Student: The target is a PepSY domain-containing protein from Avibacterium. Its site combines the N-terminal segment with several helices and nearby loops, and the binder is an antibody Fv.

Target: MKNLRKTLLATALIGAVTFGALGTAYADSLKDTAIFEQASISAQQAMDQAKSKFDGKVIEVELKHKKDNLYYEVKLLKDSETQEFKIDAKTGDVLGSKSEQKAEHAEKRQRLQQEVKISLTQAMDIAQQQTGGKIKEIEFKVKKDRPQYQVKMIVNGKIEKLRLDANTGERF

Starting binder: VH: QITLKESGPTLVKPTQTLTLTCTFSGFSLTTIGTAVSWIRQPPGKALEWLALITYQNEKDNNPSLKSRLTVTKDTSKNQVVLTMTNMDPVDTATYYCARIGVGYALDYWGQGTLVTVSS VL: DIQMTQSPSSLSTSVGDRVTITCRASQGVNFDLAWYQQKPGKAPKLLIYEASSLASGVASRFSGSGSGTDFTFTISSLQPEDVATYFCQQSWNVPLTFGQGTKLEIK

Folding the sequences together gives this model.
């Protein structure tokens, strides 16, 4: 029996690293991303932990390093309430949370994201299959009337950025 | 606007082969992560998933019916075809095609077509 | 195969009441759980995806919660147009599997 995501995303895309273009920028990229590769839990696992604490729709996930802490920030939205969790990237423990209620902005974000055909979780799956990398950051945005996911991936020691159409899942 | 519609015979005799066509619009079965699925529902009973076909021609069939089912697609016509062999009166059901979409859920369904298997 | 068991099989209640339907999976399905509404003679309509996310155009009185094996579907205030059969469905593994359904009626 297959996991459905394996069937839907069966073809793995292997990201190419072009050494000829990598001089000083590549070396700096490797330094900048080394700490993030120490994460023991995935962005999906961090989302799952946050969703177990707050029954809402994830709108943003970001892997951060500040001082001596490596953690995911997971932002969720339900009924005009926004909750943000810090999830330890090595243990999965909840390090903290905060909430905010802004009916105008929360309702608009919820409505716009409710209309899309690709969920944030699906967008993470698509980005990982296309690049072979790990999620650094993913956020739902509407720019120039185009709902999209803006994604930063850690791929072979550097940050790769991509945008996915929120209704087709296509990179553009 | 995403739509799907089932077409094919509504009456089939036992042992015959059923062929149903799903014609859809508003999306393309060429986009990564896209699939069309077939589901049936006997009168008054639960839904039963039958098969799916993906944008890359990956296929899965319900193991309980695996040898009887074939799914194919024609991407240029936005069509998916289900073939089911050796029909029996217990296969009488409404047959649906639906898209696997948001959240990997079946987010858009055709109206369904009742197929009766009777002598 | 992942078996989906719904409770109750049927429910009769009054307009304005809170309705709760549960769904249990025989194995963990993470958050890959959907809820559908089906009226007689009609195709199912997606209400909830990913356990708790409201589908496009669906009224806010509908909600879902849970993860893993135990899931709950709620109608906060039943309306006359909500008379239907409700199904859960897991999308974690193929074959996709559905609950047996819960028939909801108004007293």
């Amino acid at each position: 029996m297959k996991n459905l995501r394996k069937t839907l995303l069966a073809t793995a895309l292997i990201g190419a690293v072009t050494f000829g273009a990598l001089g000083t920028a590549y070396a700096d990229s490797l330094k900048d991303t080394a700490i993030f590769e120490q994460a023991s839990i995935s962005a999906q696992q961090a989302m799952d932990q946050a969703k177990s604490k707050f029954d809402g729709k994830v709108i943003e996930v970001e892997l951060k390093h500040k001082k001596d802490n490596l953690y995911y920030e997971v932002k969720l939205l339900k009924d005009s309430e926004t909750q943000e969790f810090k999830i330890d990237a090595k243990t999965g423990d909840v390090l903290g949370s905060k909430s905010e209620q802004k009916a105008e902005h929360a309702e608009k974000r919820q409505r716009l994201q409710q209309e899309v055909k690709i969920s944030l979780t699906q967008a993470m799956d698509i980005a990982q299959q296309q690049t072979g990398g790990k999620i650094k950051e993913i956020e739902f945005k509407v720019k120039k009337d185009r709902p999209q996911y803006q994604v930063k991936m850690i791929v072979n020691g550097k940050i790769e950025k991509l945008r996915l159409d929120a209704n087709t899942g296509e990179r553009f | 606007q995403i739509t799907l519609k089932e077409s094919g015979p509504t009456l089939v005799k036992p042992t015959q082969t059923l062929t149903l066509t799903c014609t859809f619009s508003g999306f393309s079965l060429t986009t990564i992560g896209t699939a069309v699925s077939w589901i049936r529902q006997p009168p008054g009973k639960a839904l039963e998933w039958l098969a799916l076909i993906t944008y890359q021609n990956e296929k899965d069939n319900n193991p309980s019916l695996k040898s009887r089912l074939t799914v194919t697609k024609d991407t240029s016509k936005n069509q998916v075809v289900l073939t089911m062999t050796n029909m029996d009166p217990v296969d009488t059901a409404t047959y649906y095609c639906a898209r696997i979409g948001v959240g990997y859920a079946l987010d858009y369904w055709g109206q369904g077509t009742l197929v009766t298997v009777s002598s | 195969d992942i078996q989906m068991t719904q409770s109750p099989s049927s429910l009769s209640t009054s307009v304005g009441d809170r309705v709760t339907i549960t769904c249990r999976a025989s194995q963990g399905v993470n958050f890959d759980l959907a809820w559908y509404q089906q009226k007689p003679g009609k195709a199912p309509k997606l209400l909830i995806y990913e356990a708790s996310s409201l589908a496009s155009g669906v009224a806010s009185r509908f909600s879902g919660s849970g993860s893993g094996t135990d899931f709950t579907f709620t109608i906060s205030s039943l309306q006359p147009e909500d008379v239907a059969t409700y199904f859960c469905q897991q999308s974690w593994n193929v074959p996709l599997t559905f609950g047996q359904g819960t028939k909801l009626e108004i007293k």

Tutor: The structures and effects are all computed predictions, unconfirmed by experiment. H: and L: mark the binder's heavy and light chains, and target residues have no prefix. Numbering runs sequentially along each chain, and the baseline is the best design so far.

Student: The first trial is H:Q56→Y + L:S91→I. H:Q56 hydrogen-bonds to T11, and L:S91 grazes L4. What happens?

Tutor: The predicted effect is strongly negative. No reliable pose emerges, so the contacts cannot show which larger side chain is responsible.

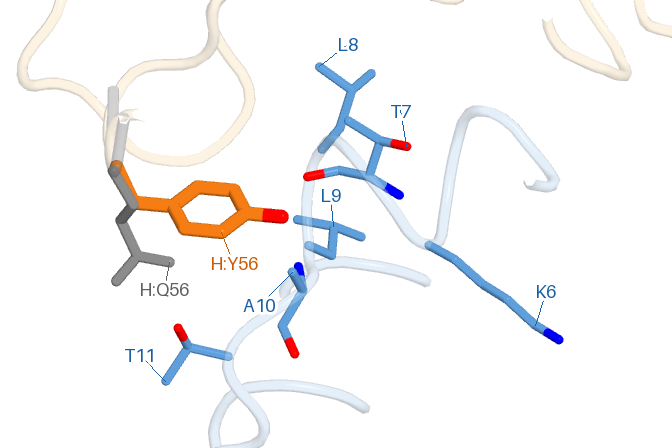
H:Q56→Y is overlaid on the earlier pose near T7, L8 and T11, with the old side chain gray, the new one orange and target residues blue. The close-ups each come from a single predicted structure, whose polar contacts are dashed; the text goes by what most predictions agree on, which may be fewer bonds.

Student: What about H:Q56→E + H:Y104→L? H:Q56 meets T11, while H:Y104 in CDR-H3 lies against R5, L8 and Q122 and hydrogen-bonds to D125.

Tutor: It underperforms in silico, and its placement is uncertain. Leucine lacks tyrosine's ring and hydroxyl, a plausible cost, but the new charge at H:56 could also matter.

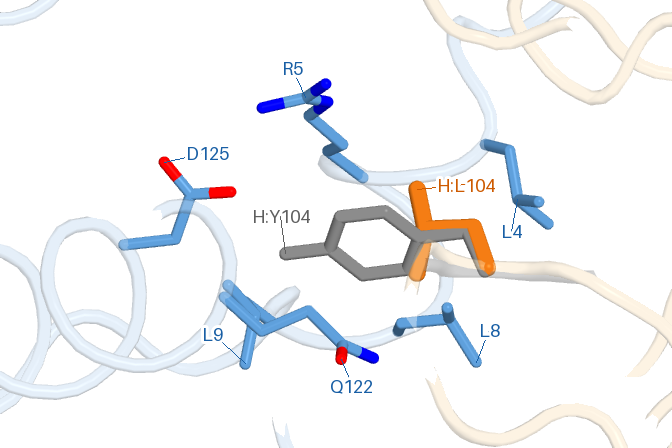
H:Y104→L is overlaid on the earlier pose near R5, L8, Q122 and D125.

Student: And H:G103→E + H:Y104→T? This replaces the same tyrosine and a glycine whose backbone bonds to Q122.

Tutor: The pair is predicted to be deleterious, again without a dependable pose. Threonine may be too short to reach D125, or glutamate may crowd the loop.

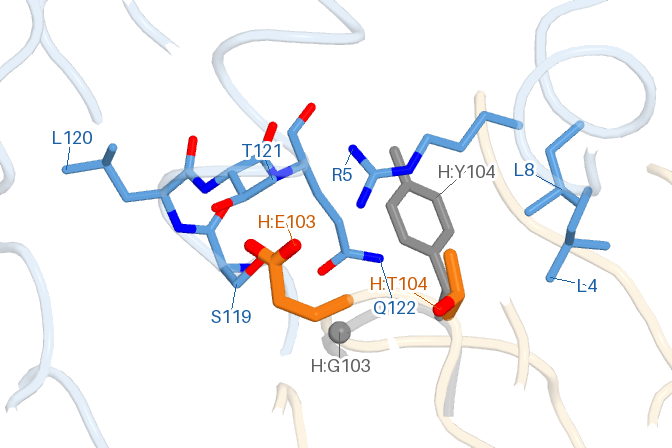
H:G103→E + H:Y104→T is overlaid on the earlier pose near R5, L8 and Q122.

Student: In CDR-L3, L:S91 grazes L4, while L:V94 touches L4 and pairs with the K2 backbone. How does L:S91→T + L:V94→L fare?

Tutor: It outperforms the start in silico and becomes the baseline. L:L94 keeps the backbone bond and rests against K2, L4 and T7, while L:T91 still only brushes L4. Leucine's longer reach may outweigh the heavy-chain contacts lost at K117, A10 and T7, though neither mutation is tested alone.

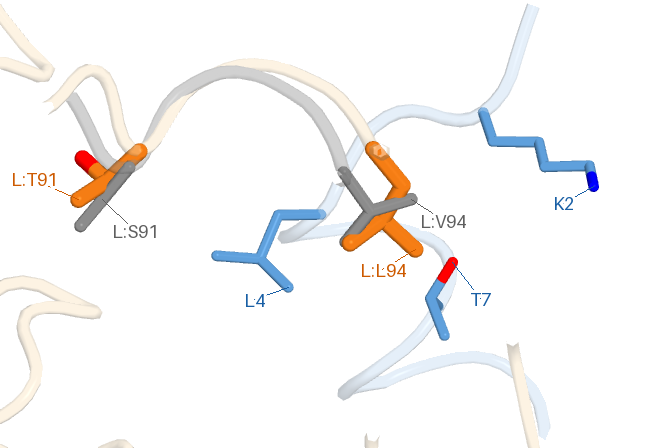
L:S91→T + L:V94→L is shown with K2, L4 and T7.

Student: L:F31 in CDR-L1 sits against D48 and K51. What does L:F31→Y do?

Tutor: The predicted effect is positive, and the mutation is carried forward. The ring keeps both contacts, and the residue now hydrogen-bonds to the D48 backbone, so the added hydroxyl probably anchors it on this helix. Contacts with K117 and E115 also appear elsewhere.

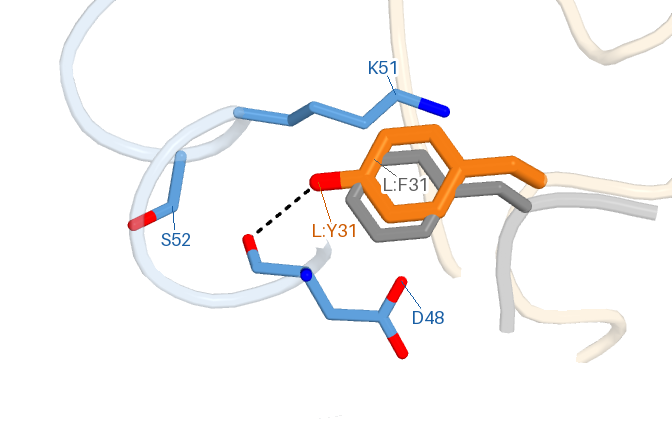
L:F31→Y is shown with D48, K51 and S52.

Student: Framework residue L:Y49 hydrogen-bonds to K57, and L:E50 in CDR-L2 to S119. What about L:Y49→W + L:E50→L?

Tutor: It underperforms badly in silico. The binder shifts, putting L:W49 against I118 and I126 and L:L50 against Q122. Both original bonds vanish, suggesting that this polar pair helps set the binder's position.

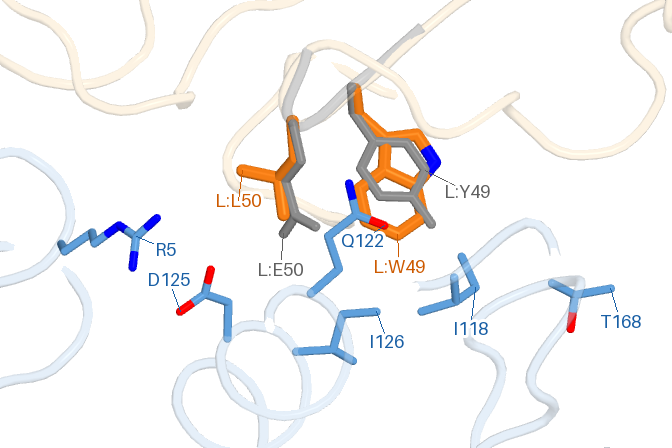
L:Y49→W + L:E50→L is shown near I118, Q122 and I126, with the old binder overlaid on the new pose.

Student: L:W92 in CDR-L3 bonds through its backbone to N3 and L4. What follows from L:W92→L?

Tutor: It is predicted to be beneficial and joins the baseline. The L4 bond stays and the N3 bond goes, while H:I32 gains G169 and H:Y108 loses K117. A backbone bond needs no large ring, but the contacts do not clearly explain the gain.

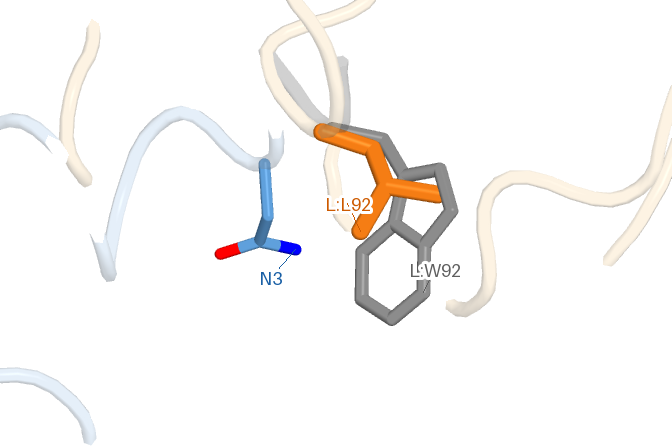
L:W92→L is shown beside N3.

Student: How about L:Y31→R + L:N93→Q? L:Y31 contacts D48 and K51, and L:N93 lies against M1 and K2.

Tutor: The pair is predicted to be neutral, so the baseline stands. L:R31 keeps the backbone bond to D48 and adds a salt bridge, while L:Q93 only skims the N-terminus and L:I2 loses M1. Gains and losses may cancel.

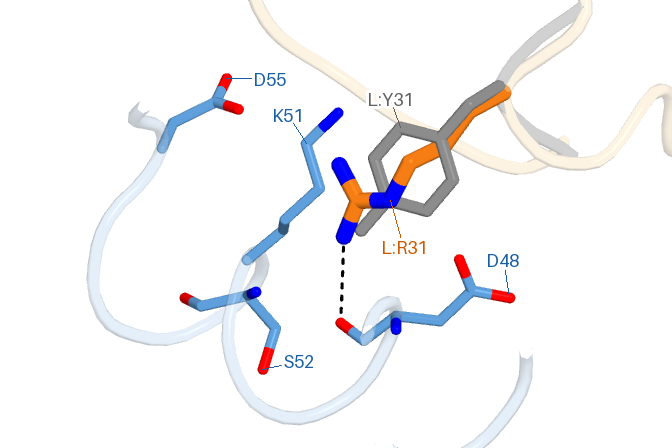
L:Y31→R is shown with D48, K51, S52 and D55.

Student: And L:N93→D alone, at that same contact with M1 and K2?

Tutor: It performs about level with the baseline in silico and is not kept. Aspartate preserves both contacts, probably because it matches asparagine's shape, and its charge brings no evident advantage.

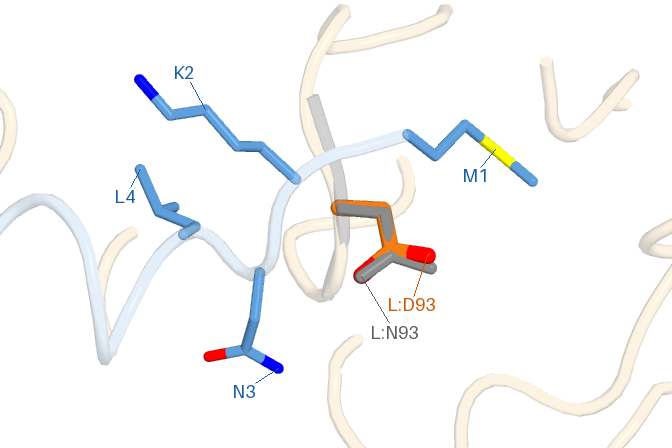
L:N93→D is shown with M1, K2, N3 and L4.

Student: H:K59 in CDR-H2 brushes K2, and L:Y31 bonds to the D48 backbone. What does H:K59→Y + L:Y31→W give?

Tutor: A large negative predicted effect. H:Y59 finds no lasting contact, and L:W31 touches D48 and K51 without the hydrogen bond. H:I32 also loses Q130 and G169. The missing hydroxyl may contribute, but either mutation could be at fault.

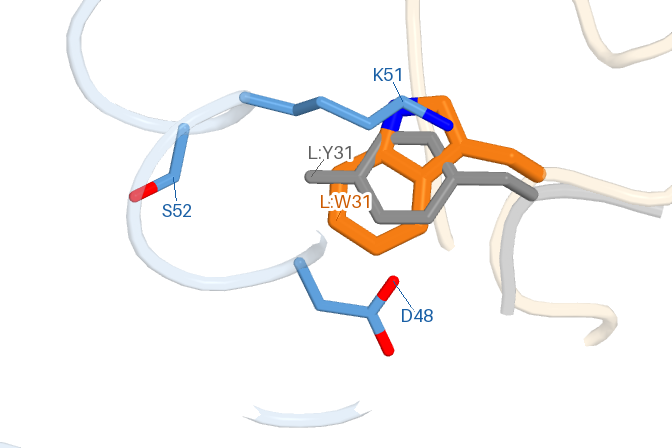
L:Y31→W is shown with D48, K51 and S52.

Student: In CDR-H3, H:V102 rests on K117 and the H:G103 backbone bonds to Q122. What about H:V102→Q + H:G103→L?

Tutor: This is predicted to be strongly deleterious. H:Q102 meets Q122 instead of K117, H:L103 has no stable partner, and contacts rearrange across both chains. The loop may need a small, flexible residue at H:103 to bring its backbone close.

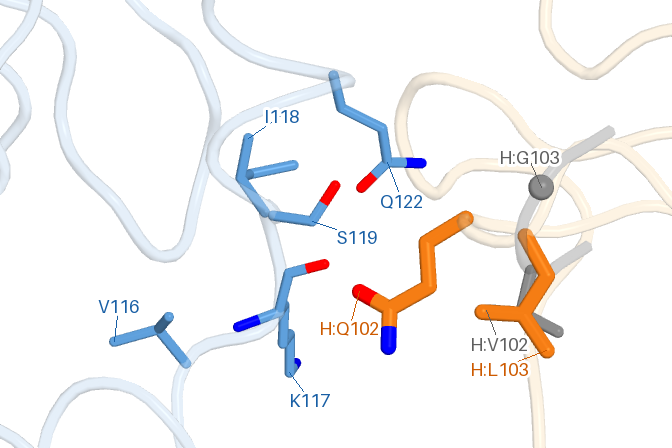
H:V102→Q + H:G103→L is shown near K117 and Q122, with the old binder overlaid on the new pose.

Student: How does H:Y104→H + L:L92→D do? The tyrosine contacts R5, L8, Q122 and D125, and the leucine pairs with the L4 backbone.

Tutor: It falls far below the baseline in silico, with no trustworthy pose to interpret. Every trial replacing H:Y104 does worse, which suggests that the tyrosine matters, although each includes a second mutation.

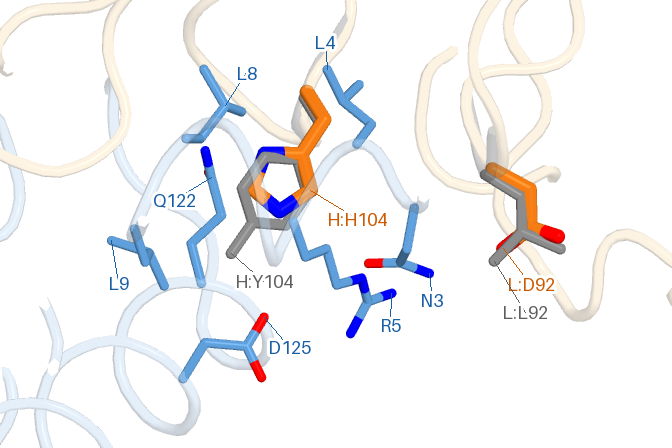
H:Y104→H + L:L92→D is overlaid on the earlier pose near L4, R5, Q122 and D125.

Student: What of L:Y31→K + L:S56→T? L:Y31 holds D48 and K51, while L:S56 in CDR-L2 hydrogen-bonds to E115.

Tutor: The predicted effect is sharply negative. L:K31 retains only K51, a residue of like charge. L:T56 still touches E115 but bonds to the Q114 backbone instead, and L:G57 loses its bond to E115. Either disruption could explain the drop.

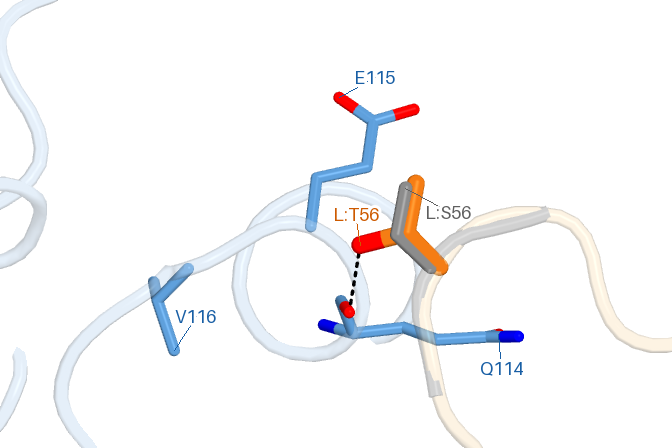
L:S56→T is shown with Q114, E115 and V116.

Student: L:E50 bonds to S119, and L:L94 sits among K2, L4 and T7. What happens with L:E50→D + L:L94→Y?

Tutor: It underperforms by a wide margin in silico and cannot be placed reliably. Aspartate might fall short of S119, or tyrosine might overfill the space that leucine occupies.

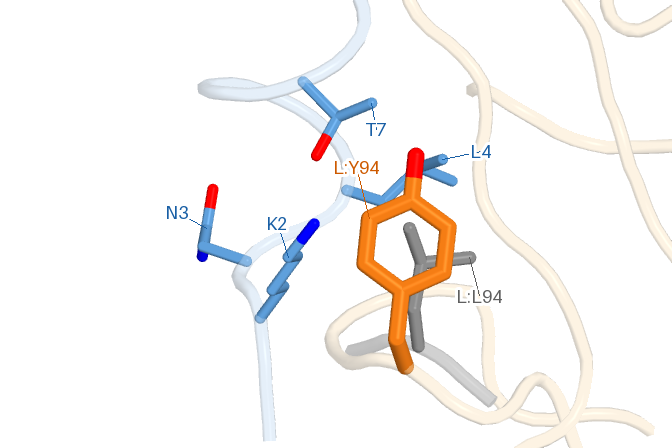
L:L94→Y is overlaid on the earlier pose near K2, L4 and T7.

Student: L:S53 in CDR-L2 makes only glancing contact with K57. And L:S53→W?

Tutor: That is predicted to be highly deleterious. The binder moves, with L:W53 against a different patch including E73, E84 and K86, and heavy-chain contacts with K117, I126 and T168 are lost. The original arrangement probably has no room for so large a ring.

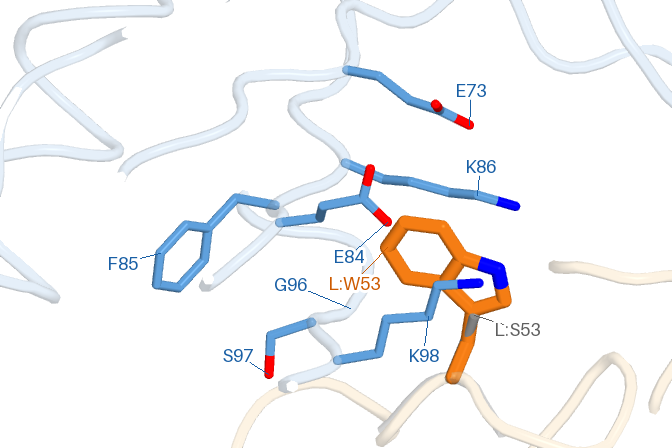
L:S53→W is shown near E73, E84 and K86, with the old binder overlaid on the new pose.

Student: Its neighbour L:L54 leans on Q114. What does L:L54→N change?

Tutor: The predicted effect is neutral, and the baseline stays. Asparagine also touches Q114, so this contact seems not to require a hydrophobic side chain.

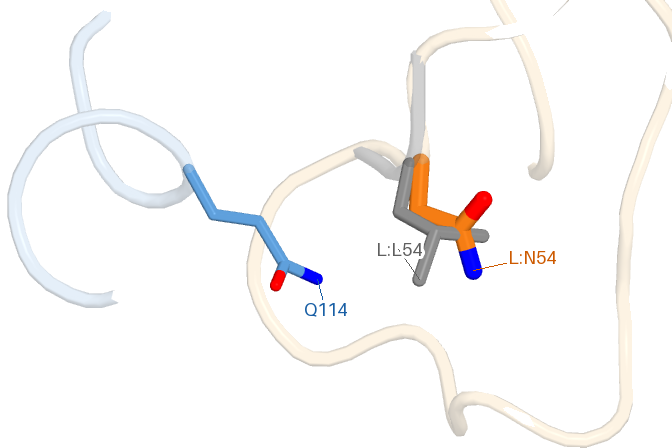
L:L54→N is shown beside Q114.

Student: Which design is best overall?

Tutor: The one carrying L:F31→Y + L:S91→T + L:W92→L + L:V94→L. It far outperforms the start in silico, and its interface is predicted with confidence.

Its sequence: VH: QITLKESGPTLVKPTQTLTLTCTFSGFSLTTIGTAVSWIRQPPGKALEWLALITYQNEKDNNPSLKSRLTVTKDTSKNQVVLTMTNMDPVDTATYYCARIGVGYALDYWGQGTLVTVSS VL: DIQMTQSPSSLSTSVGDRVTITCRASQGVNYDLAWYQQKPGKAPKLLIYEASSLASGVASRFSGSGSGTDFTFTISSLQPEDVATYFCQQTLNLPLTFGQGTKLEIK

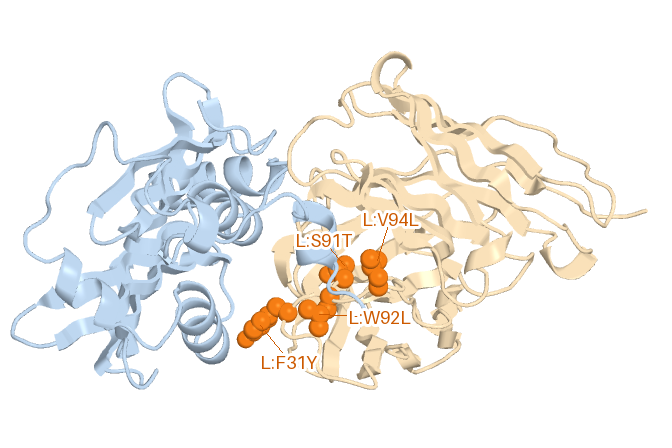
The whole final complex shows the target in pale blue and the binder in pale orange, with side chains that differ from the start as orange spheres.

Student: So what does this target want from a binder?

Tutor: At the target's N-terminus, the predictions favor backbone pairing from L:92 and L:94, with leucine at both, alongside the salt bridge from L:D32 to R5. At L:31 they favor a side chain that can hydrogen-bond to the D48 backbone, as tyrosine and arginine do and phenylalanine, tryptophan and lysine do not in these models.

In CDR-H3 they favor keeping H:V102 on K117, the glycines H:G101 and H:G103 against Q122, and H:Y104 spanning R5, L8, Q122 and D125. The polar residues L:Y49, L:E50 and L:S56 supply bonds to K57, S119 and E115, while L:54 and L:93 tolerate replacements of similar size.

The predictions argue directly against tryptophan at L:53. Less certainly, because those mutations come in pairs, they argue against bulk at H:103, an aromatic ring at L:94, a smaller residue at H:104, and hydrophobic replacements for the polar pair at L:49 and L:50.